Q: What surface of the target does this nanobody cover?

A: It covers a patch of strands, helices and loops on an antibiotic biosynthesis monooxygenase from a Dehalococcoidia bacterium, where hydrophobic side chains mix with histidines and positive charges.

Q: The target's sequence is: MFVATNKLRTKKGRGHELEERFQRRSGVEQQEGFLGFEMWKLENTFAHEEYLIVTRWESKKAHHLWTRSEAFRSAHSGPRPDFLEGHPEFGGYDVRAASAPKRSLSV

The starting nanobody's sequence is: DVQLVESGGGVVQPGGSLRLSCVASGYTFSPFIMGWYRQAPGKEREKVAHIYFDGYTEYADSAKGRFTISRDESKNTVYLQMNSLRPEDTAAYYCRAKLSYYDPPYWGQGTLVTVSS

Computed backbone of the complex, before any changes:
Amino acid sequence: MFVATNKLRTKKGRGHELEERFQRRSGVEQQEGFLGFEMWKLENTFAHEEYLIVTRWESKKAHHLWTRSEAFRSAHSGPRPDFLEGHPEFGGYDVRAASAPKRSLSV
Amino acid sequence: DVQLVESGGGVVQPGGSLRLSCVASGYTFSPFIMGWYRQAPGKEREKVAHIYFDGYTEYADSAKGRFTISRDESKNTVYLQMNSLRPEDTAAYYCRAKLSYYDPPYWGQGTLVTVSS
């Protein structure tokens, strides 16, 4: 399992504009090997608002195929939004351990 | 304040070699993609090579087997080694950096490569 992250910062009071961009439809949910998307907002910031955009993939290959797709280019083209502050930081992670909650139902 | 500065262009005879360099500054190390593009007179800018954050490389068909993209993270530098140069390789060569999914790419000013006898 591979996880891609993008850390973004917004100007204070403008984080909702970033959140609104992620309410629109994306082609990522239809990509082969896609496992999930989450947006995390960092608590307790003062000068800016900070977010981590997290996508989960079955493999690094599945992620690479998506980043070279038309769906990716369409979703990530355009000018830099004026609410962003500083430079985004990309991270690629190989998942080495995971667990899931215990279920109360058998099947 | 992201800056990309290309160097290493020049005039070379057919069959010759050049090594282009792109020194990057103004961001944290390990961008998502670094690359080289070129634009010949009267033509559209085209991809030559990309190198991804994990070292994966890809090349345009015109570059495969002759050109090699590499990086030196300690120097914040990306290279394009160009071997077996041909007249059709004559172009301005541009460094491109894509720091994440969510910024547009940054471009250098270009370095001129001329292949002629």

How should I read the results?

A: All structures and binding effects here are computed estimates that only experiments could confirm. Numbering is sequential along each chain, with no antibody scheme. Each candidate is built on and compared with the baseline, the best design up to that point.

Q: In the binder's CDR3, Tyr101 hydrogen-bonds to target Asn6 and His63 and sits against Trp66, Phe72, His76 and Phe90. Is binding preserved, improved or reduced following Y101W?

A: Reduced, in the prediction, with no reliable bound structure. Tryptophan may be too bulky for this aromatic pocket.

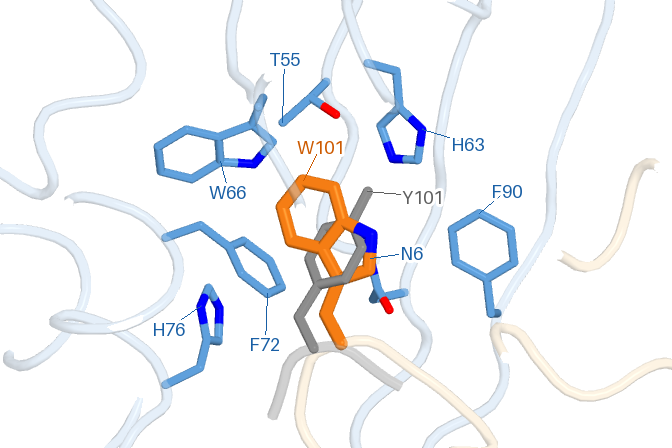
Y101W beside target Asn6, His63, Trp66 and Phe90, with the old side chain gray, the new one orange and target residues blue. Here and below, any dashes link polar atoms that lie close in one sampled model; some don't hold up in repeat predictions, and the text doesn't count them.

Q: In CDR2, Phe53 touches target Phe2 and Phe90, and Tyr56 touches target His64. Which direction does binding move with F53G/Y56R?

A: Sharply downward, as modelled, and the placement becomes uncertain. Losing aromatic contact probably hurts, though the swaps can't be judged separately.

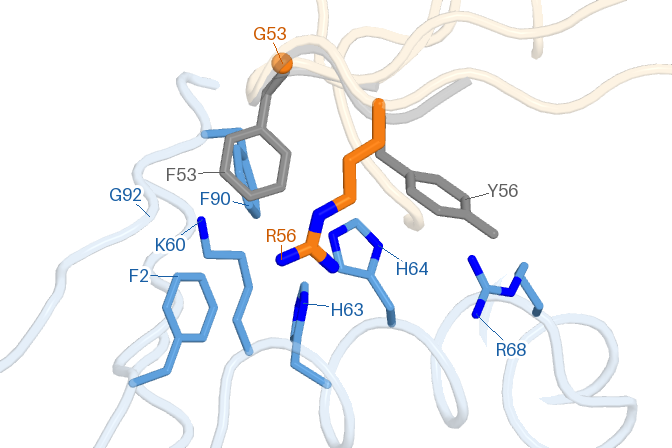
F53G/Y56R laid onto the earlier design's pose, near target Phe2, His64 and Phe90.

Q: CDR3's Asp103 forms a salt bridge with target Arg80 and touches Pro88. Does D103L improve binding?

A: Yes, predicted binding improves, and D103L enters the baseline. Leucine lies against target Leu84 and Pro88, a nonpolar patch where hydrophobic contact seems worth more than the salt bridge.

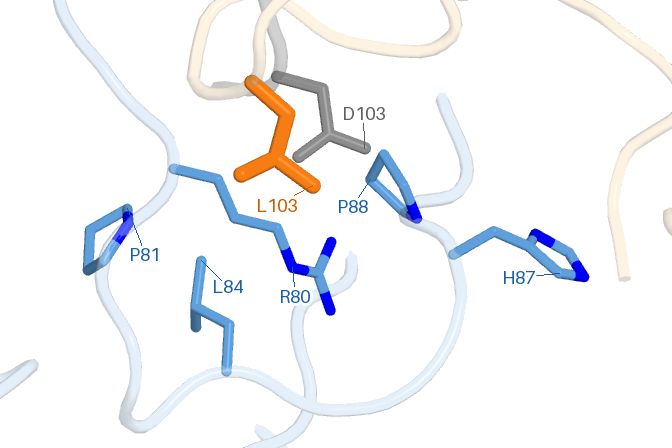
D103L near target Arg80, Leu84 and Pro88.

Q: Nearby, binder Ser100 touches target Asn6 and Pro88. Is binding preserved, improved or reduced following S100Y/L103P, which also replaces that leucine?

A: Greatly reduced, by the estimate, with no dependable pose. Tyrosine may crowd the site, or proline may distort the loop.

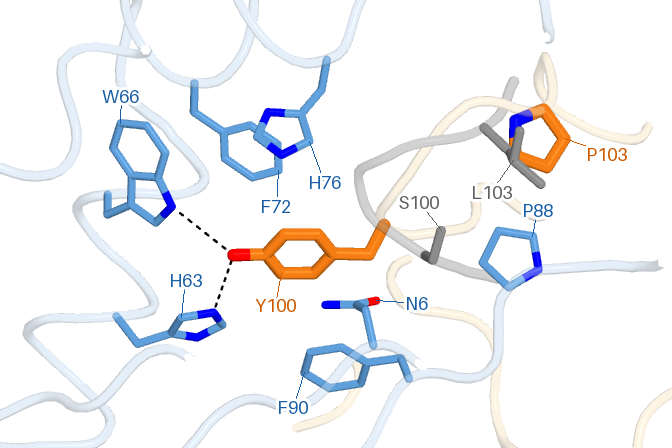
S100Y/L103P near target Asn6, His76 and Pro88.

Q: Pro104 in CDR3 rests against target Arg80. Which direction does binding move with P104R?

A: Steeply downward in the prediction. The new contacts are uncertain, but arginine plausibly repels target Arg80 while the loop loses proline's rigidity.

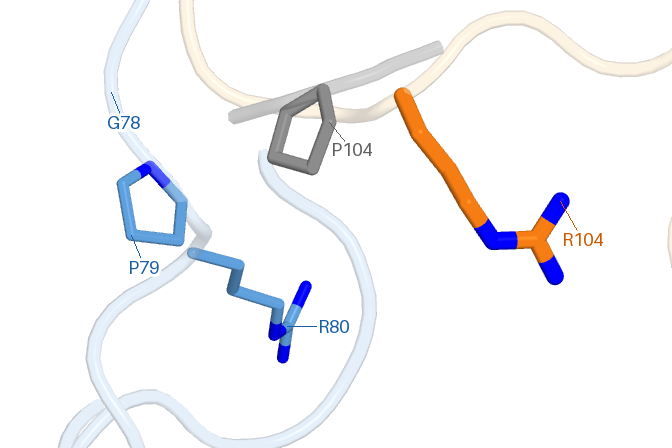
P104R near target Gly78, Pro79 and Arg80.

Q: CDR3's Leu99 touches target His87 and Pro88 and bonds backbone to backbone with Phe90, while binder Ser100 meets target Asn6 and Pro88. Does L99F/S100F improve binding?

A: No, it makes computed binding far worse, and no convincing complex emerges. This stretch may lie too close to the target to accept both rings.

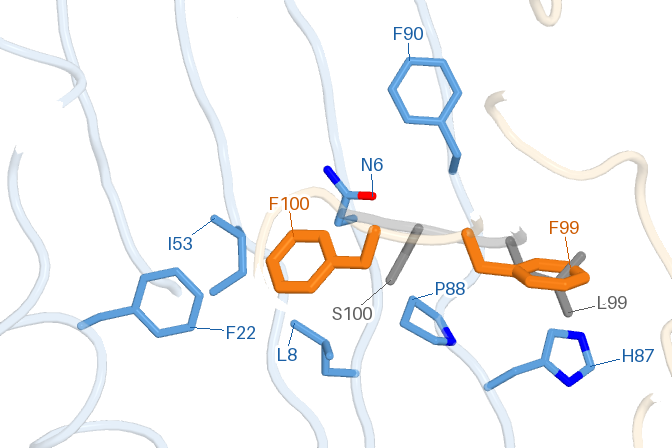
L99F/S100F near target Asn6, His87, Pro88 and Phe90.

Q: Back at binder Tyr101, in its aromatic pocket, is binding preserved, improved or reduced following Y101H?

A: Preserved, as predicted, so the baseline keeps tyrosine. Histidine also hydrogen-bonds to target Asn6 and His63 and touches Trp66, Phe72 and Phe90. The pocket seems to accept a polar ring smaller than tryptophan.

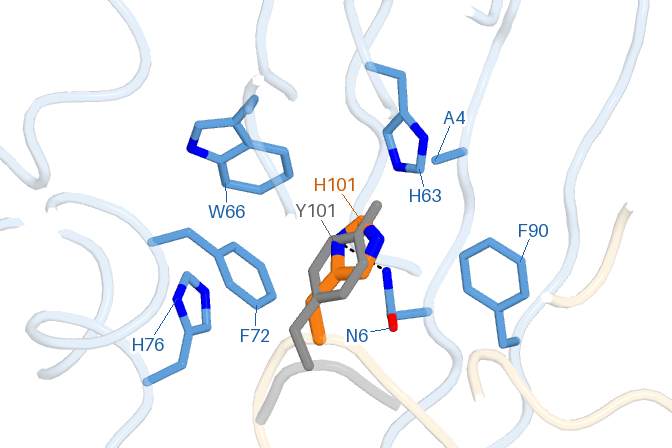
Y101H among target Asn6, His63, Trp66 and Phe72.

Q: CDR3's Lys98 only grazes target His76. Which direction does binding move with K98L?

A: Strongly upward in the prediction, and K98L joins the baseline. Leucine makes no consistent target contact, so direct contacts don't explain the gain. Elsewhere, binder Phe32 reaches target His63 and binder Tyr101 reaches target Thr67. Perhaps the loop settles differently, or shedding a positive charge suits this basic patch.

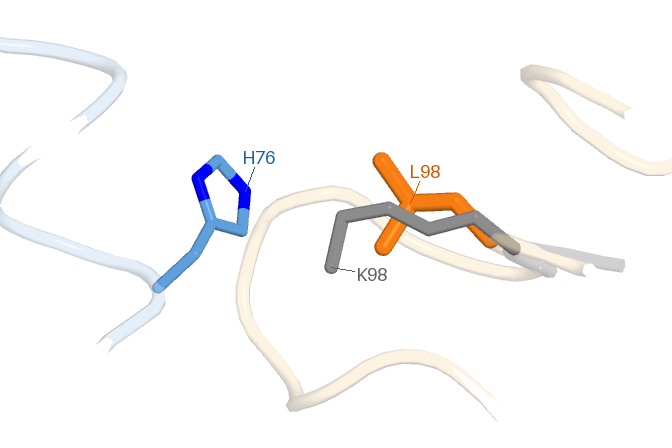
K98L near target His76.

Q: In CDR1, the backbone of Gly26 hydrogen-bonds to target His87. Does G26W improve binding?

A: No, it's predicted to be roughly neutral, and glycine stays. Tryptophan finds no lasting contact, which suggests that the lost bond matters little.

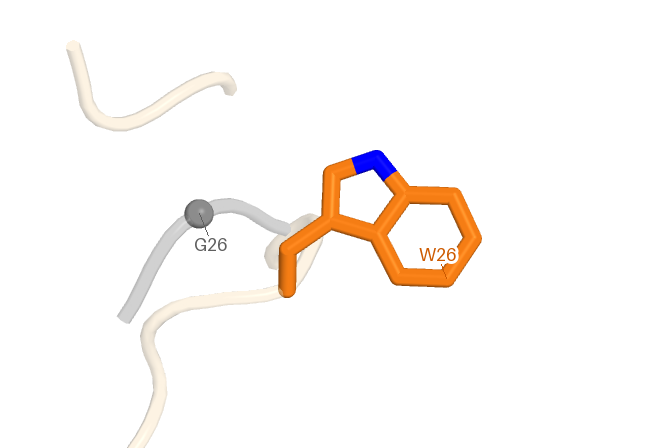
G26W, with no target residue close enough to be drawn.

Q: CDR1's Tyr27 touches target His87, and CDR2's Phe53 touches target Phe2 and Phe90. Is binding preserved, improved or reduced following Y27L/F53Y?

A: Preserved, by the estimate, leaving the baseline unchanged. Leu27 only brushes target His87, while Tyr53 meets target Phe90 and Gly92. Both swaps may be tolerated, or their effects may cancel.

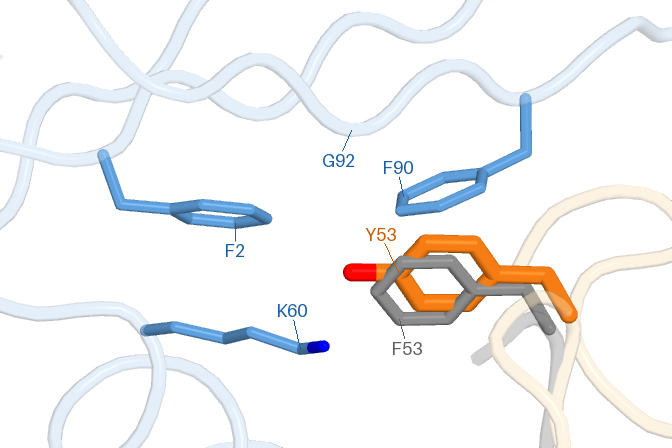
F53Y near target Phe2, Phe90 and Gly92.

Q: CDR3's Tyr102 nestles against target Asn6, Phe22 and Ile53. Which direction does binding move with Y102F?

A: Downward, as computed. Phenylalanine touches the same residues, so the contacts don't reveal why the hydroxyl seems to help.

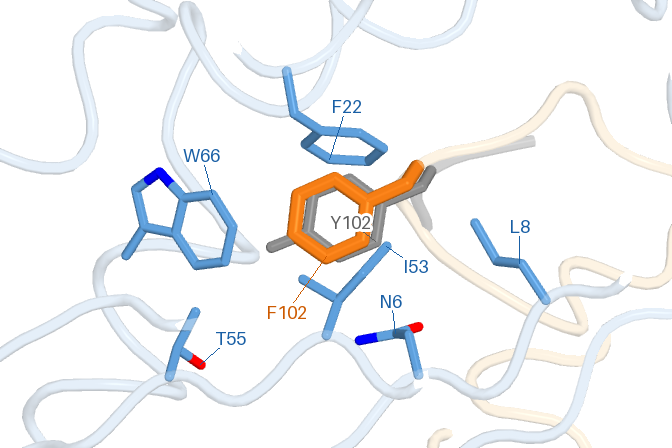
Y102F near target Asn6, Phe22 and Ile53.

Q: CDR1's Phe32 contacts target His63, Thr67 and Phe90, and binder Pro104 still meets target Arg80. Does F32L/P104D improve binding?

A: No, expected binding is much worse, with no trustworthy pose. Aspartate could in principle pair with target Arg80, but losing the aromatic ring, the proline or both probably outweighs any attraction.

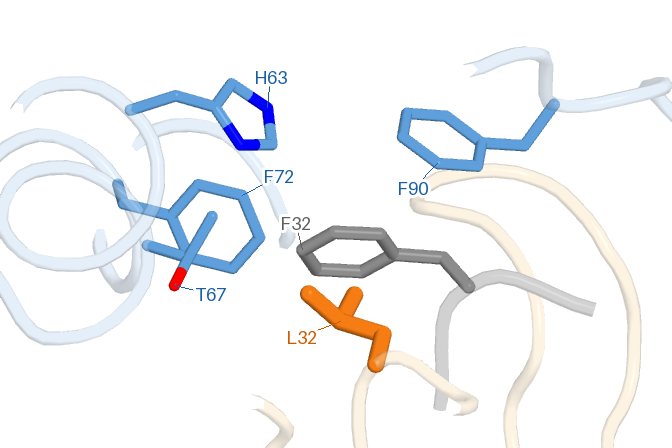
F32L near target His63, Thr67 and Phe90.

Q: CDR2's Tyr52 leans on target His64, while binder Leu98 has no stable partner. Is binding preserved, improved or reduced following Y52G/L98Q?

A: Heavily reduced, in the prediction. Neither new residue holds a target contact, and the salt bridge from binder Asp54 to target Lys60 disappears. Glycine may loosen CDR2, and polar glutamine may undo leucine's benefit.

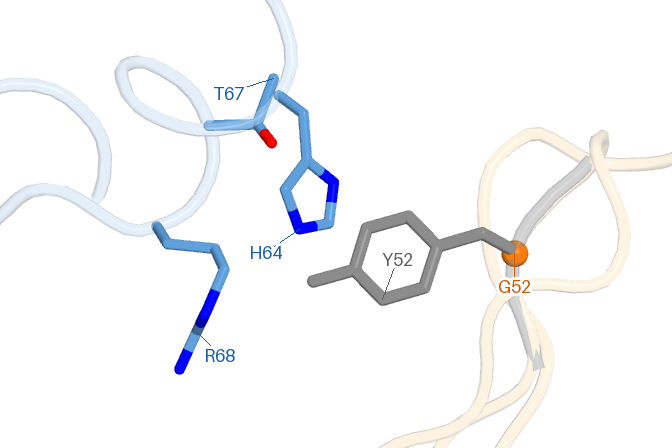
Y52G near target His64, Thr67 and Arg68.

Q: With binder Tyr52 on target His64, and binder Leu103 against target Leu8, Leu84 and Pro88, which direction does binding move with Y52N/L103W?

A: Downward, as modelled. Asn52 scarcely reaches target His64, while Trp103 keeps leucine's partners and adds target Arg80, Glu85, Gly86 and His87. The wider contact may not repay the ring lost at 52, or tryptophan may itself fit awkwardly.

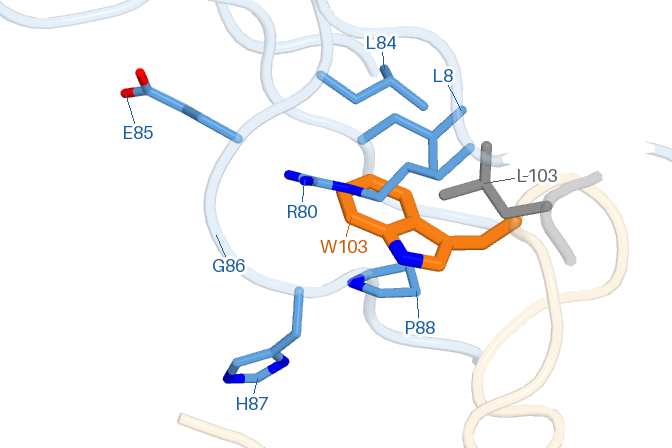
L103W near target Leu8, Arg80, Leu84 and Pro88.

Q: CDR2's Asp54 makes that salt bridge to target Lys60. Does D54N improve binding?

A: No, it makes predicted binding far worse and leaves the pose unresolved. Asparagine is about the same size but neutral, so the charge pairing is probably what matters.

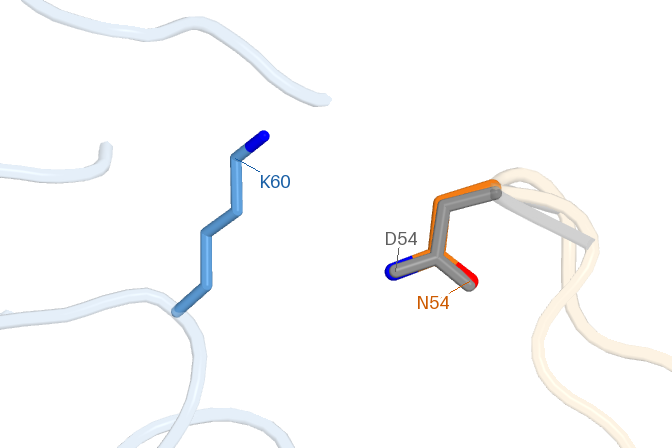
D54N beside target Lys60.

Q: In CDR3, Ser100 hydrogen-bonds to target Asn6 and touches Pro88, and Tyr106 hydrogen-bonds to target Arg80. Is binding preserved, improved or reduced following S100R/Y106T?

A: Severely reduced, by the estimate, with no clear binding arrangement. Threonine may fall short of target Arg80. Arginine, like tyrosine and phenylalanine, may be too large at 100, although each of those comes with another swap.

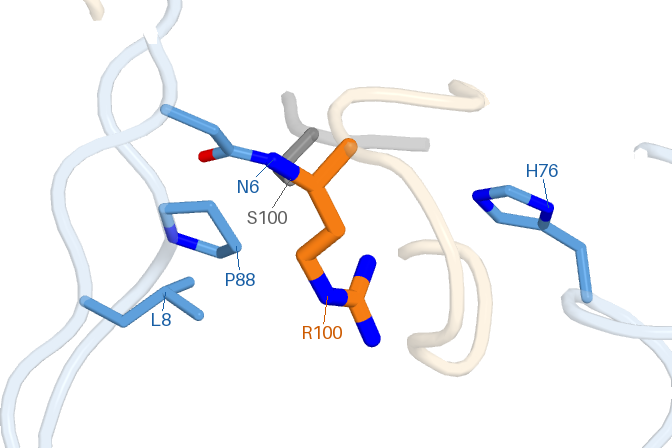
S100R near target Asn6, Leu8 and Pro88.

Q: Binder Tyr52 touches target His64, and binder Phe53 touches target Phe2 and Phe90. Which direction does binding move with Y52F/F53Y?

A: Upward in the prediction, and both swaps enter the baseline. Phe52 touches target His64 and Thr67, while Tyr53 keeps target Phe90. Binder Leu98 now reaches target His76, which also gains a backbone hydrogen bond with binder Tyr101. A snugger fit at 52 is plausible, since F53Y with Y27L is neutral, but neither swap is isolated.

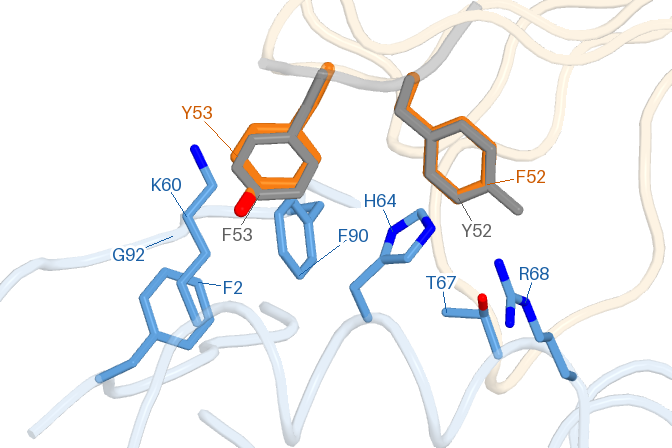
Y52F/F53Y near target His64, Thr67 and Phe90.

Q: Binder Pro104 now both touches target Arg80 and hydrogen-bonds to it through the backbone. Does P104L improve binding?

A: No, computed binding is far worse. Leucine leaves target Arg80 for Ser77, Gly78 and Pro79, and binder Phe52 and Leu98 lose their recently gained contacts. Since positive, negative and nonpolar replacements all appear in much poorer candidates, proline's hold on the loop shape is the likely explanation.

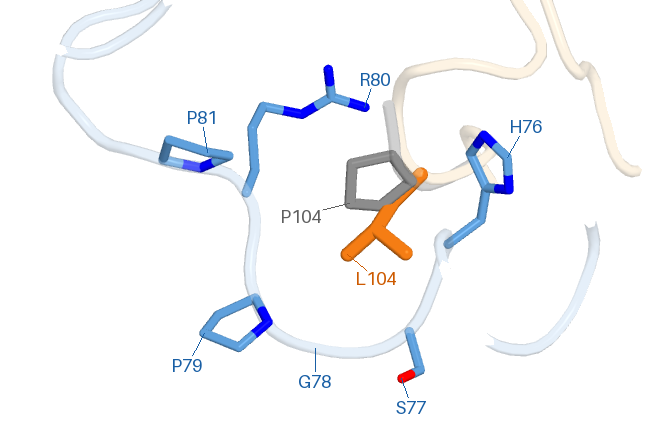
P104L near target Ser77, Gly78, Pro79 and Arg80.

Q: Which design is best overall?

A: The one carrying Y52F/F53Y/K98L/D103L. It is predicted to bind far better than the start, with a confidently modelled interface.

Its sequence is: DVQLVESGGGVVQPGGSLRLSCVASGYTFSPFIMGWYRQAPGKEREKVAHIFYDGYTEYADSAKGRFTISRDESKNTVYLQMNSLRPEDTAAYYCRALLSYYLPPYWGQGTLVTVSS

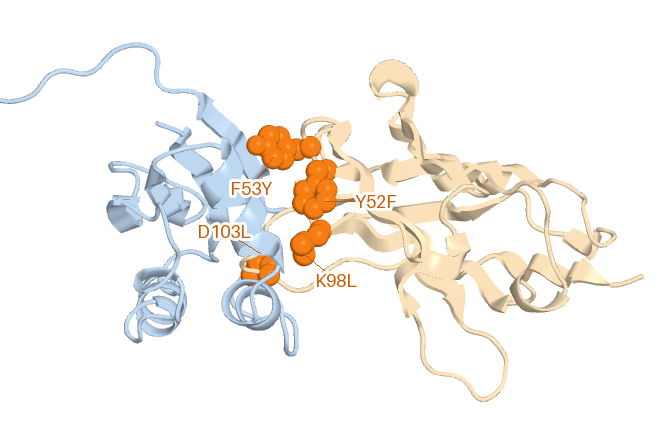
The whole final complex, with the target pale blue, the binder pale orange and side chains that differ from the start as orange spheres.

Q: What does this target want from a binder?

A: The predictions favor a CDR3 with tyrosine or histidine at 101, in the pocket around target His63, Trp66 and Phe72, and tyrosine at 102, against target Phe22 and Ile53. They favor leucine over the charged starting residues at 98 and 103, proline at 104 beside target Arg80, and probably a small serine at 100.

Outside CDR3, they favor aspartate at 54 facing target Lys60 and, less certainly, aromatic rings at 32, 52 and 53. They argue against neutralizing binder Asp54, replacing Pro104, removing the hydroxyl of Tyr102, or adding bulk at positions 99 to 101.